# Reading a Minibinder Interface, One Mutation at a Time

The surface at stake is a compact patch near the end of a SET domain-containing protein from Actinomycetes. It runs from Arg99 to about Arg123: a strand at Arg99, a loop from Cys100 to Gln109, a strand from Leu110 to Thr112, and a helical stretch holding Asp115, Pro119 and Gln120. The patch mixes charge (Arg106, Arg108, Glu103, Asp115) with greasy spots (Leu110, Ile118) and an exposed aromatic, Tyr105.

The binder is an 89-residue minibinder. Every contact residue numbered 99 or higher therefore belongs to the target, and every lower number to the binder.

Structures and binding outcomes here all come from computation; nothing was measured in a lab.

Target sequence: MRRRYAACAGFAGRRAYPAAMAIERQPSTIAGRGWFTTGGLARGEAVAVDVAALNHSCDPTLAWAADGERVVAFRDVDPGEELTLDYATGSTDPEMVVRCHCETYRCRQLVTGDDWRIPQVQRRYAGHLAPVVQRAVDATA

Starting design: MKNSKGLSLEEILQIFKQMLYASMNEELIKKLHKEYKKKGAFEIRSYEDAKKSLEVIIELIEKSEEARNDKAIMEGYEILKEVLKKLEQ

Modelled complex:
């Protein structure tokens, strides 16, 4: 597991126990299993979750916090919604490839480690890019 | 199987998404996507899917005065037409 995708160990310890009732792992309509919020989340609320275990969505419920280590609710999230991340915000690996079936107008279908180059992706996730991705964006400015 | 003229399905998908999301007019993109989805050409799993999807989106752009007046959309439109030509060979 990559360090920047490390689970909550470094910053969310106070919620490690009863926080399991705040989020739950369940079968996912996206892929395999996913994490779900039980009580919902307000936009900007920090979430203690194993980022590496999140499914991809091009219309995600979570995004990177400005510190590049935590994740926050990217919008108001209803109880029972799956917690997801746009993988393009956390990777520049050209071999990263995932198919997305979210069916929103934001769906890119084929998501790769080059998606950070897309202007709309850069604009949408301004302030919400993992450090490696932010550095790539800055280097091409 | 790749097209012998140098476009794999993955490359076609990359072109498709880059051209459609080049515009900063999110409301126009929402409108186009809504009509695209109604045409049933949403998921691209094969070269046949790609051809159908390109035909649908090209027609939607041609029928939309708002899209024809969007510079980024029209630049992508020209590229999408070239891709469709290659798939028809």
């Amino acid at each position: 597991m990559r360090r920047r995708y490390a689970a909550c160990a470094g910053f969310a310890g106070r919620r490690a126990y009863p926080a399991a009732m705040a989020i739950e792992r369940q079968p996912s309509t996206i892929a395999g299993r996913g994490w779900f919020t039980t009580g919902g989340l307000a936009r900007g609320e920090a979430v203690a979750v194993d980022v590496a275990a999140l499914n991809h969505s091009c219309d995600p419920t979570l995004a990177w916090a400005a510190d590049g280590e935590r994740v926050v609710a990217f919008r108001d999230v209803d109880p029972g919604e799956e917690l997801t991340l746009d993988y393009a915000t956390g990777s520049t690996d050209p071999e990263m490839v995932v198919r997305c079936h979210c069916e929103t107008y934001r769906c890119r279908q084929l998501v790769t480690g080059d998606d950070w180059r897309i202007p709309q992706v850069q604009r949408r996730y301004a302030g919400h890019l993992a450090p490696v991705v932010q550095r790539a964006v800055d280097a091409t400015a | 199987m790749k097209n012998s003229k140098g476009l794999s399905l993955e490359e076609i998908l990359q072109i498709f998404k880059q051209m459609l999301y080049a515009s900063m007019n999110e409301e126009l993109i929402k409108k186009l996507h809504k009509e695209y989805k109604k045409k049933g050409a949403f998921e691209i799993r094969s070269y046949e899917d790609a051809k159908k999807s390109l035909e649908v989106i090209i027609e939607l752009i041609e029928k939309s005065e708002e899209a024809r007046n969007d510079k980024a959309i029209m630049e992508g439109y020209e590229i999408l037409k070239e891709v469709l030509k290659k798939l028809e060979q």

In the starting model, helix 1 of the binder covers Leu110, Arg108, Asp115 and Ile118, helix 2 reaches Tyr105, Arg106 and Glu103, and the loop after helix 2 meets His101 and Gln109. Each round changes one or two residues of the best design so far, and a change is kept only if the predicted affinity increases.

## Round 1: K37R

Q: Lys37, on helix 2, forms a salt bridge with the target's Glu103. Arginine is also positively charged, but larger. Does the K37R mutation serve as well?

A: Predicted affinity decreases, so the starting design stays in place. The model gives no trustworthy placement for Arg37, so its contacts can't be read. Keeping the positive charge is evidently not enough here, but the contacts don't say why.

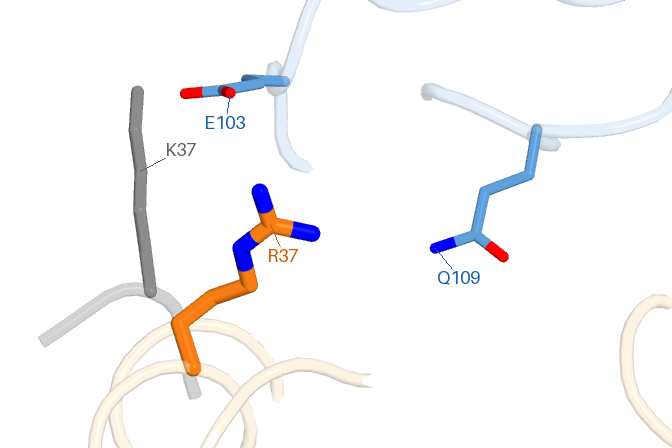
Close-up of K37R, with the old lysine in gray, the new arginine in orange, and the target's Glu103 and Gln109 in blue. These views use one predicted model apiece and draw its polar contacts as dashes; the discussion ignores those that don't recur across predictions.

## Round 2: S23N and K37R

Q: Ser23, near the end of helix 1, makes a hydrogen bond to Gln120 through its own backbone. What happens when S23N joins K37R, again replacing the lysine that pairs with Glu103?

A: Predicted affinity decreases relative to the starting design, which remains the best. Neither new side chain is placed reliably. K37R did poorly alone, so this pair can't tell us whether S23N helps, harms or does nothing.

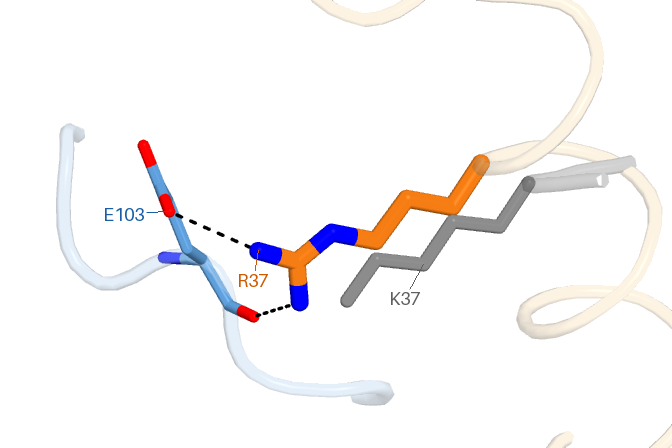
Close-up of K37R from the double mutation, beside the target's Glu103.

## Round 3: E43R

Q: Glu43 sits in the loop after helix 2, where it hydrogen-bonds to the target's His101 and rests against it. The E43R mutation turns a negative side chain into a positive one. Can this spot take the reversal?

A: Predicted affinity increases sharply, and E43R is carried forward. Oddly, Arg43 has only light contact with His101 in this model, less than the glutamate had. The positive charge may suit the nearby acidic Glu103 better, but the contacts seen at this stage don't account for so large a gain.

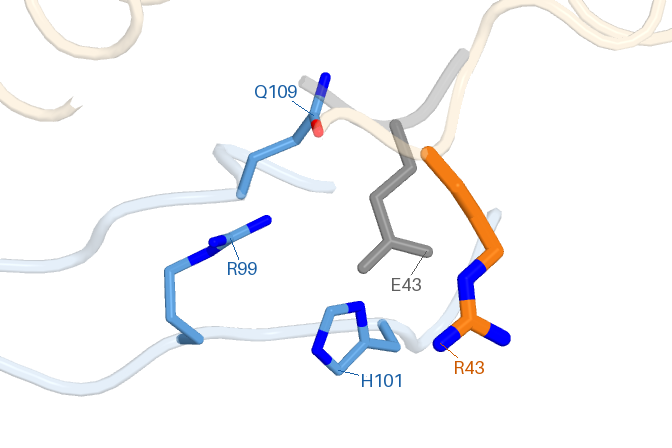
Close-up of E43R near the target's Arg99, His101 and Gln109.

## Round 4: M24A

Q: Met24 lies in the loop between helices 1 and 2. In the best design so far, it packs against the target's Pro119, Gln120 and Arg123. How much does that long side chain matter if M24A trims it to a stub?

A: Predicted affinity decreases, and the methionine stays. Ala24 keeps only a faint touch on Arg123. Ser23 picks up a backbone hydrogen bond to Arg123, while His33 loses one to the backbone of Glu103. The likely reason is size: alanine is too small to cover what methionine covered.

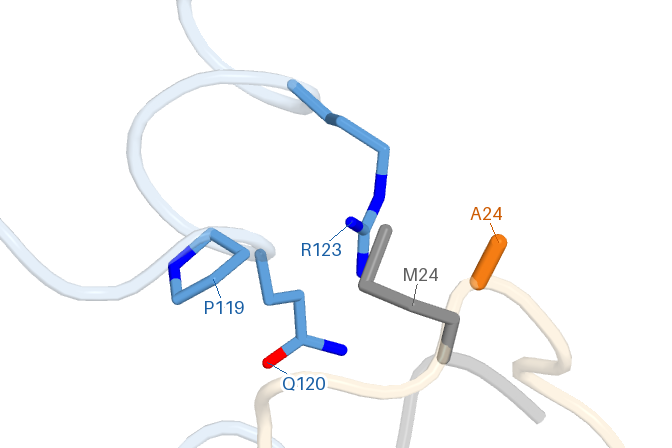
Close-up of M24A beside the target's Pro119, Gln120 and Arg123.

## Round 5: Q14H

Q: Gln14, on helix 1, packs against the target's Leu110. Would the ring of a histidine, brought in by Q14H, fill the same role?

A: It doesn't appear to: predicted affinity decreases and the best design so far is unchanged. His14 finds no lasting contact with the target, and Met24 also loses its packing on Pro119. The lost cover over Leu110 probably contributes.

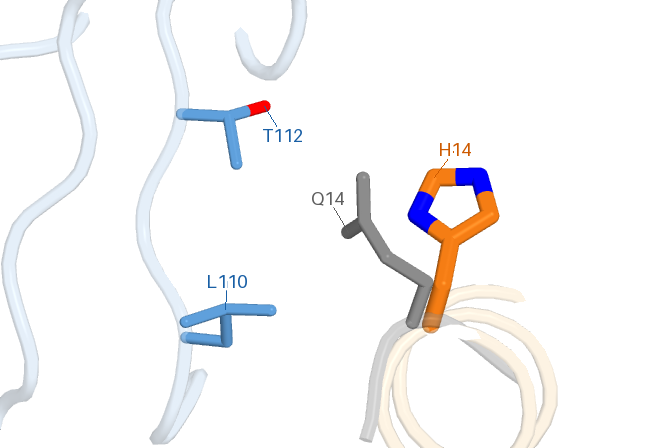
Close-up of Q14H near the target's Leu110 and Thr112.

## Round 6: M24S and D49E

Q: Met24 is tested again, this time as the small, polar serine of M24S. With it comes D49E on helix 3, where Asp49 has no steady contact with the target. Can the loop manage with serine?

A: Predicted affinity decreases, and neither mutation is kept. Ser24 makes no steady contact, Glu49 is as uninvolved as Asp49 was, and Lys17 loses its packing on Asp115. Losing methionine's greasy bulk is the likelier cause, in line with M24A, though the pair doesn't separate the two changes.

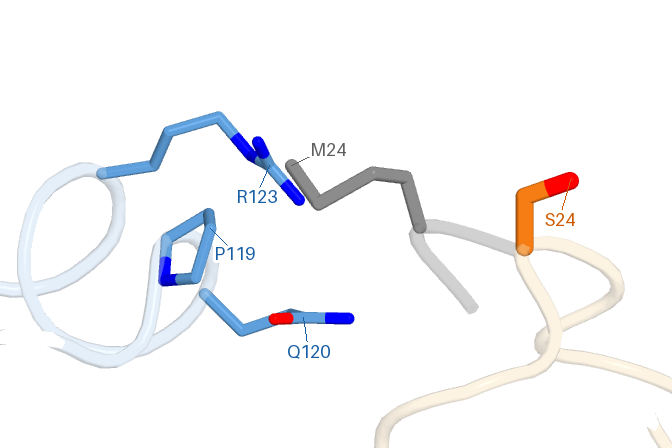
Close-up of M24S beside the target's Pro119, Gln120 and Arg123.

## Round 7: L13M and S23L

Q: Leu13, on helix 1, packs against the target's Gln109 and Leu110, while Ser23 offers its backbone hydrogen bond to Gln120. What follows if L13M swaps one greasy side chain for another and S23L puts a bulky greasy one in place of a small polar one?

A: Predicted affinity falls sharply, so both residues revert. Neither replacement is placed with confidence, leaving no contacts to interpret. Ser23 to leucine is the more drastic change in size and polarity, but this round alone can't assign the blame.

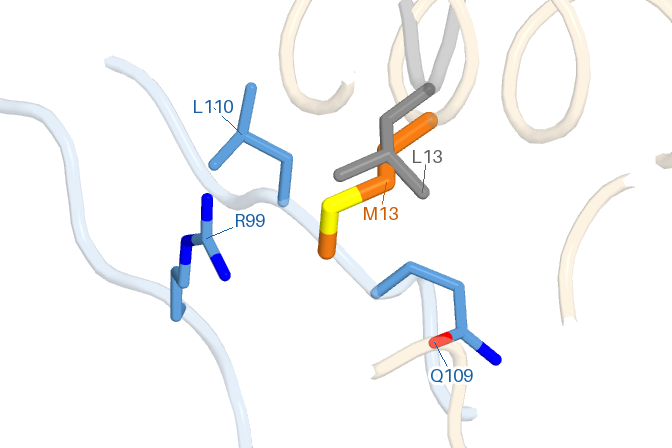
Close-up of L13M near the target's Arg99, Gln109 and Leu110.

## Round 8: K17I

Q: Lys17 is the busiest residue on helix 1. It forms a salt bridge with the target's Asp115, hydrogen-bonds to the backbone of Leu110, and packs on Arg108, Asp115 and Ile118. With Leu110 and Ile118 so close, could the greasy isoleucine of K17I do the job?

A: Predicted affinity drops by a large margin, and Lys17 is retained. The model no longer places residue 17 reliably. Isoleucine has no charge to offer Asp115 and no polar group for the Leu110 backbone, which is a plausible reason for the loss.

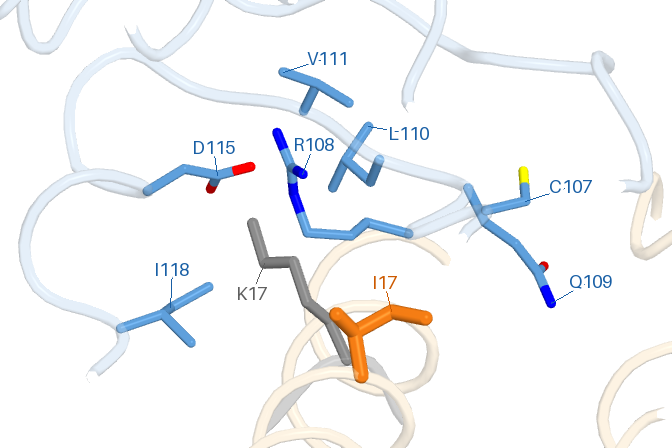
Close-up of K17I among the target's Cys107, Arg108, Gln109, Leu110, Val111, Asp115 and Ile118.

## Round 9: E10I and Y21F

Q: Glu10 packs on the target's Leu110. Tyr21 hydrogen-bonds to the backbone of Tyr105 and Cys107 and packs on Arg106, Cys107, Arg108 and Gln120. E10I adds grease, and Y21F removes a hydroxyl. How do they fare together?

A: Predicted affinity decreases, and the best design so far holds. Ile10 still packs on Leu110. Phe21 still packs on Arg106, Cys107 and Arg108, but without the hydrogen bonds, and Leu13 lets go of Gln109. The lost hydrogen bonds might matter, or E10I might; the pair leaves that open.

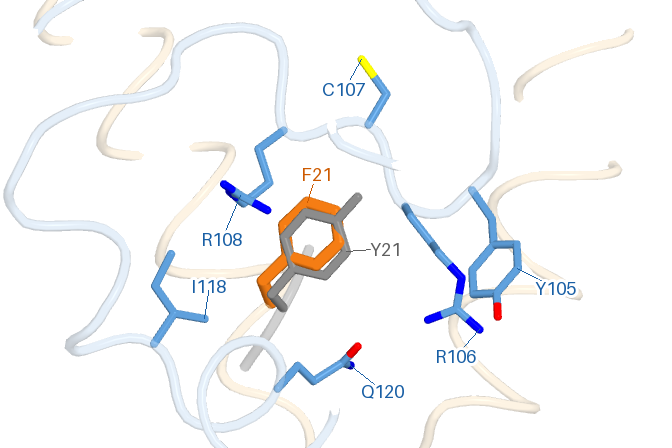
Close-up of Y21F near the target's Tyr105, Arg106, Cys107, Arg108, Ile118 and Gln120.

## Round 10: Y21H

Q: Now position 21 changes alone. Y21H replaces the tyrosine, with its two backbone hydrogen bonds and broad packing, with a smaller aromatic ring. Is that ring enough?

A: Predicted affinity is essentially unchanged, so Tyr21 stays. His21 packs on Arg106 and Arg108 but makes neither hydrogen bond, while Phe42 gains packing on Gln109. An aromatic ring against the two arginines may supply much of what this position needs.

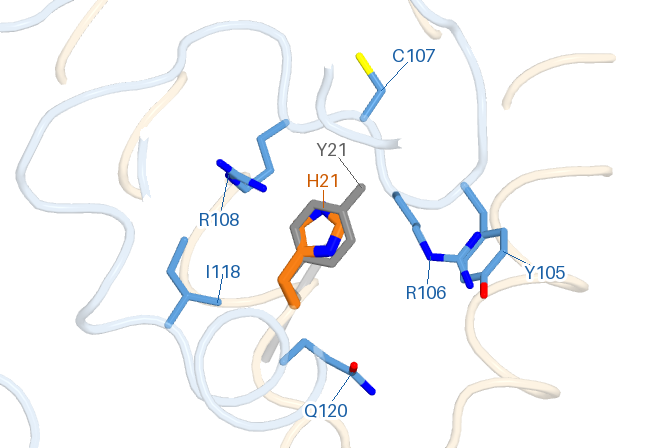
Close-up of Y21H near the target's Tyr105, Arg106, Cys107, Arg108, Ile118 and Gln120.

## Round 11: L13A and Y21Q

Q: This round shrinks Leu13, which packs on Gln109 and Leu110, to alanine, and replaces the ring of Tyr21 with glutamine's flexible polar chain. Can helix 1 do without both?

A: Predicted affinity falls steeply, and both mutations are dropped. Neither new residue has a dependable position in the model. Less greasy surface at 13 and no aromatic ring at 21 would both be expected to weaken packing, but their shares can't be separated.

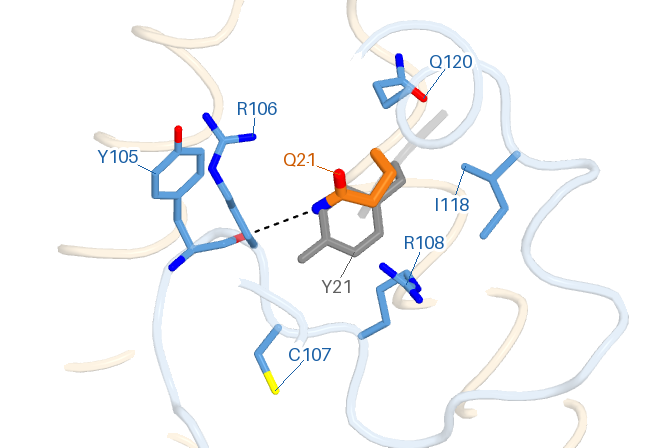
Close-up of Y21Q near the target's Tyr105, Arg106, Cys107, Arg108, Ile118 and Gln120.

## Round 12: F42I

Q: Phe42, in the loop after helix 2, packs on the target's Glu103 and makes a hydrogen bond to Gln109 through its backbone. Does F42I, which trades the ring for a smaller greasy side chain, disturb this?

A: Hardly at all: predicted affinity holds steady, and Phe42 stays. Ile42 shows the same packing and the same backbone hydrogen bond, which fits the flat result.

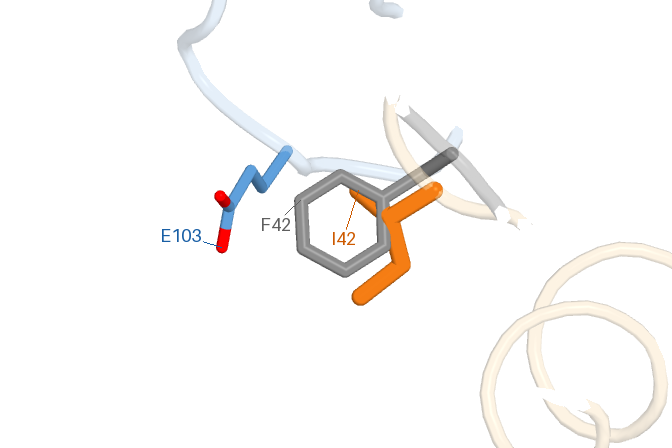
Close-up of F42I beside the target's Glu103.

## Round 13: Y21F and Y36F

Q: Y21F returns, again giving up the hydrogen bonds to the backbone of Tyr105 and Cys107. Its partner is now Y36F on helix 2, where Tyr36 only grazes the target's Gln109. Does the new pairing change the picture?

A: Predicted affinity increases, and both mutations are carried forward. Phe21 packs on Arg106, Cys107 and Arg108, Phe36 has no steady contact, and Phe42 gains packing on Gln109. The retained ring at 21 may make the lost hydrogen bonds tolerable, but credit can't be divided between the two changes.

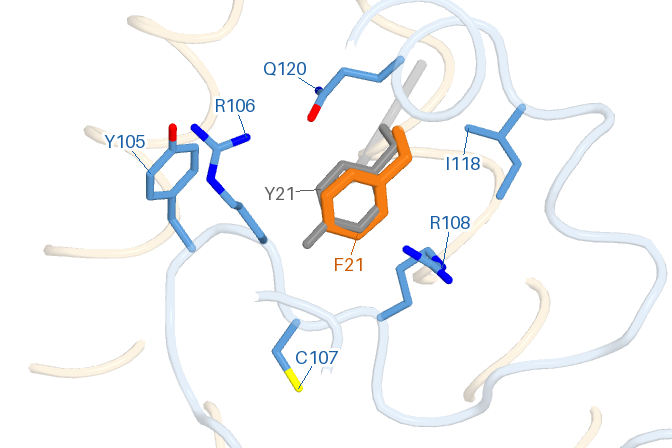
Close-up of Y21F near the target's Tyr105, Arg106, Cys107, Arg108, Ile118 and Gln120.

## Round 14: K17R

Q: Lys17 still holds its salt bridge with Asp115, its hydrogen bond to the Leu110 backbone, and its packing on Arg108, Asp115 and Ile118. Isoleucine failed to replace it. Does K17R, which keeps the charge, do better?

A: Predicted affinity again falls sharply, and the lysine remains. Yet Arg17 keeps the salt bridge, the hydrogen bond and the packing on Arg108 and Ile118, losing only its packing on Asp115. Arginine's larger size may fit poorly, but the contacts don't explain a drop this big.

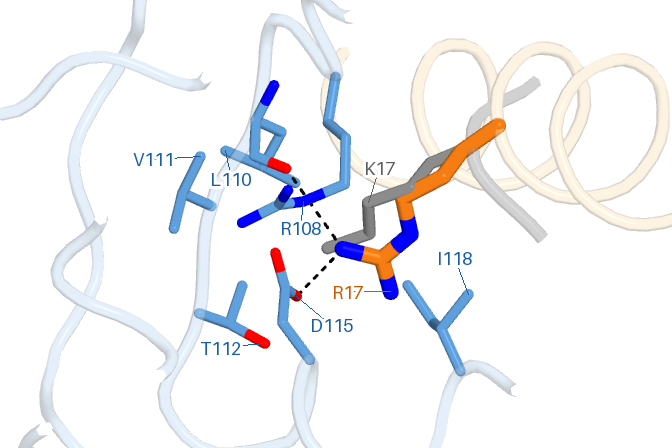
Close-up of K17R among the target's Arg108, Leu110, Val111, Thr112, Asp115 and Ile118.

## Round 15: E26S and K30D

Q: On helix 2, Glu26 lightly touches the target's Tyr105, Arg106 and Gln120, and Lys30 packs on Tyr105. E26S removes a negative charge, while K30D introduces one a turn further along. Is that a fair exchange?

A: Predicted affinity falls sharply, and neither mutation is kept. The contacts look respectable: Ser26 hydrogen-bonds to Gln120, and Asp30 packs on Tyr105 and forms a salt bridge with Arg106. Elsewhere, Phe21 loses its packing on Cys107 and His33 its hydrogen bond to the Glu103 backbone. These losses seem too modest to explain the result.

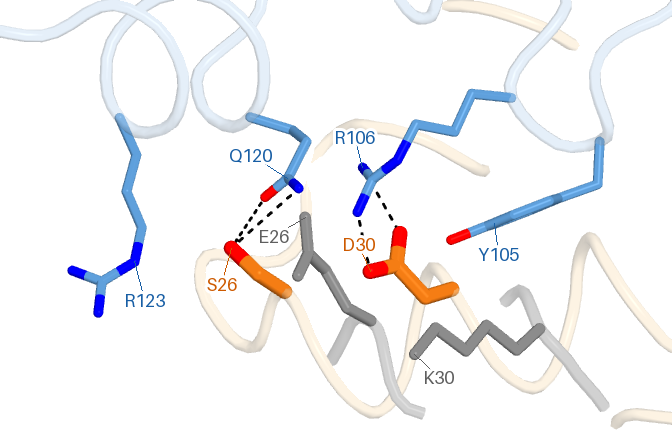
Close-up of E26S and K30D near the target's Tyr105, Arg106, Gln120 and Arg123.

## Round 16: L13M and Q18I

Q: L13M is back. Leu13 now packs on Arg99, Gln109 and Leu110, and its partner this time is Q18I, also on helix 1, where Gln18 has no steady contact. How does methionine do in this company?

A: Predicted affinity increases, and both mutations join the best design so far. Met13 packs on the same three residues, and Ile18 has no steady contact. Glu26 now hydrogen-bonds to Tyr105 and packs on it, and Arg43 hydrogen-bonds to the Cys100 backbone, while His33 loses contacts with Glu103 and Thr104. Methionine's similar greasy character suits the preserved packing, but the gain belongs to the pair.

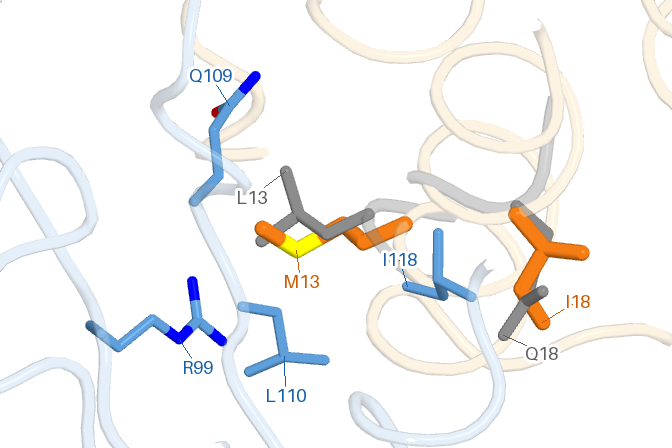
Close-up of L13M and Q18I near the target's Arg99, Gln109, Leu110 and Ile118.

## Round 17: L7I

Q: Leu7 sits in the loop before helix 1, with no steady contact with the target. Can L7I, a swap between two greasy side chains of the same size, matter from there?

A: Predicted affinity increases, and L7I is carried forward. Ile7 doesn't touch the target steadily either, and Met24 even loses its packing on Pro119. The contacts offer no explanation; any benefit would have to be indirect.

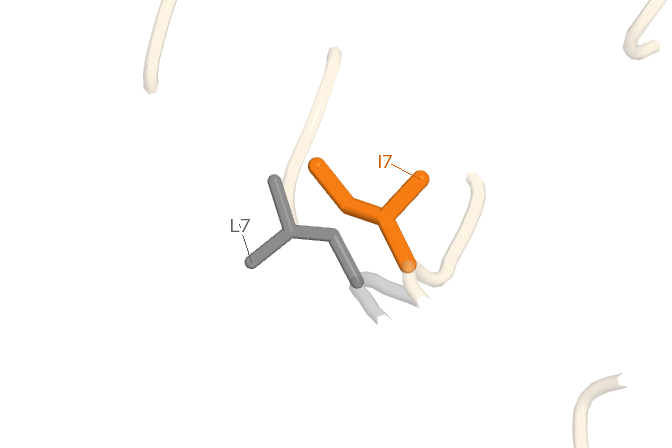
Close-up of L7I, with no target residue near enough to be drawn.

## The design that comes out on top

The overall best is the design from this last round. It carries L7I, L13M, Q18I, Y21F, Y36F and E43R, and its predicted affinity is far above that of the starting design. In its model, Arg43 forms a salt bridge with Glu103, along with hydrogen bonds to the backbone of Cys100 and His101.

Final design: MKNSKGISLEEIMQIFKIMLFASMNEELIKKLHKEFKKKGAFRIRSYEDAKKSLEVIIELIEKSEEARNDKAIMEGYEILKEVLKKLEQ

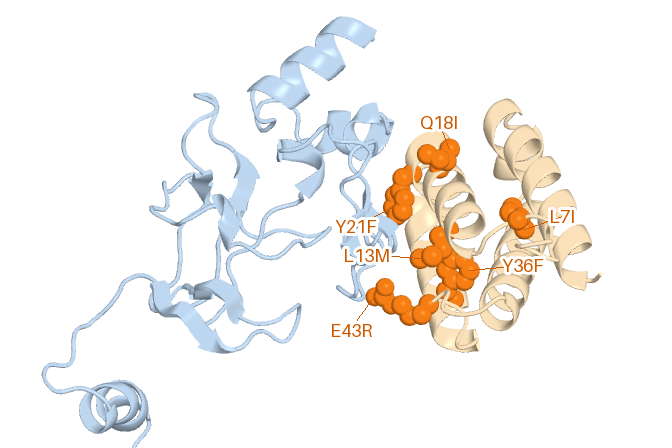
The whole final complex, with the target in pale blue, the binder in pale orange, and the side chains that differ from the start as orange spheres.

## What this target wants from a binder

The predictions favor a lysine at position 17, facing Asp115, Ile118 and the Leu110 backbone. Neither a greasy residue nor an arginine replaces it, so charge is only part of the requirement. Lysine is also favored at 37, opposite Glu103, where arginine did worse on its own.

Around Leu110, the predictions favor keeping Gln14 over histidine and having a sizable greasy side chain at 13. Methionine worked there alongside Q18I, but not alongside S23L. At 21, an aromatic ring against Arg106 and Arg108 looks useful: histidine matched tyrosine, and phenylalanine rose or fell with its partner mutation. At 24, a long greasy side chain is favored over a small one.

On the loop facing His101 and Glu103, arginine at 43 is strongly favored over glutamate, and position 42 accepts either phenylalanine or isoleucine.

The changes to avoid are stripping the charge from 17, shrinking 24, and altering 26 and 30 together, even when the new contacts look sound. Suspicion also falls on S23L and E10I, though neither was tested alone. Finally, contacts are an imperfect guide: L7I and K17R both moved the prediction in ways the visible interface doesn't explain.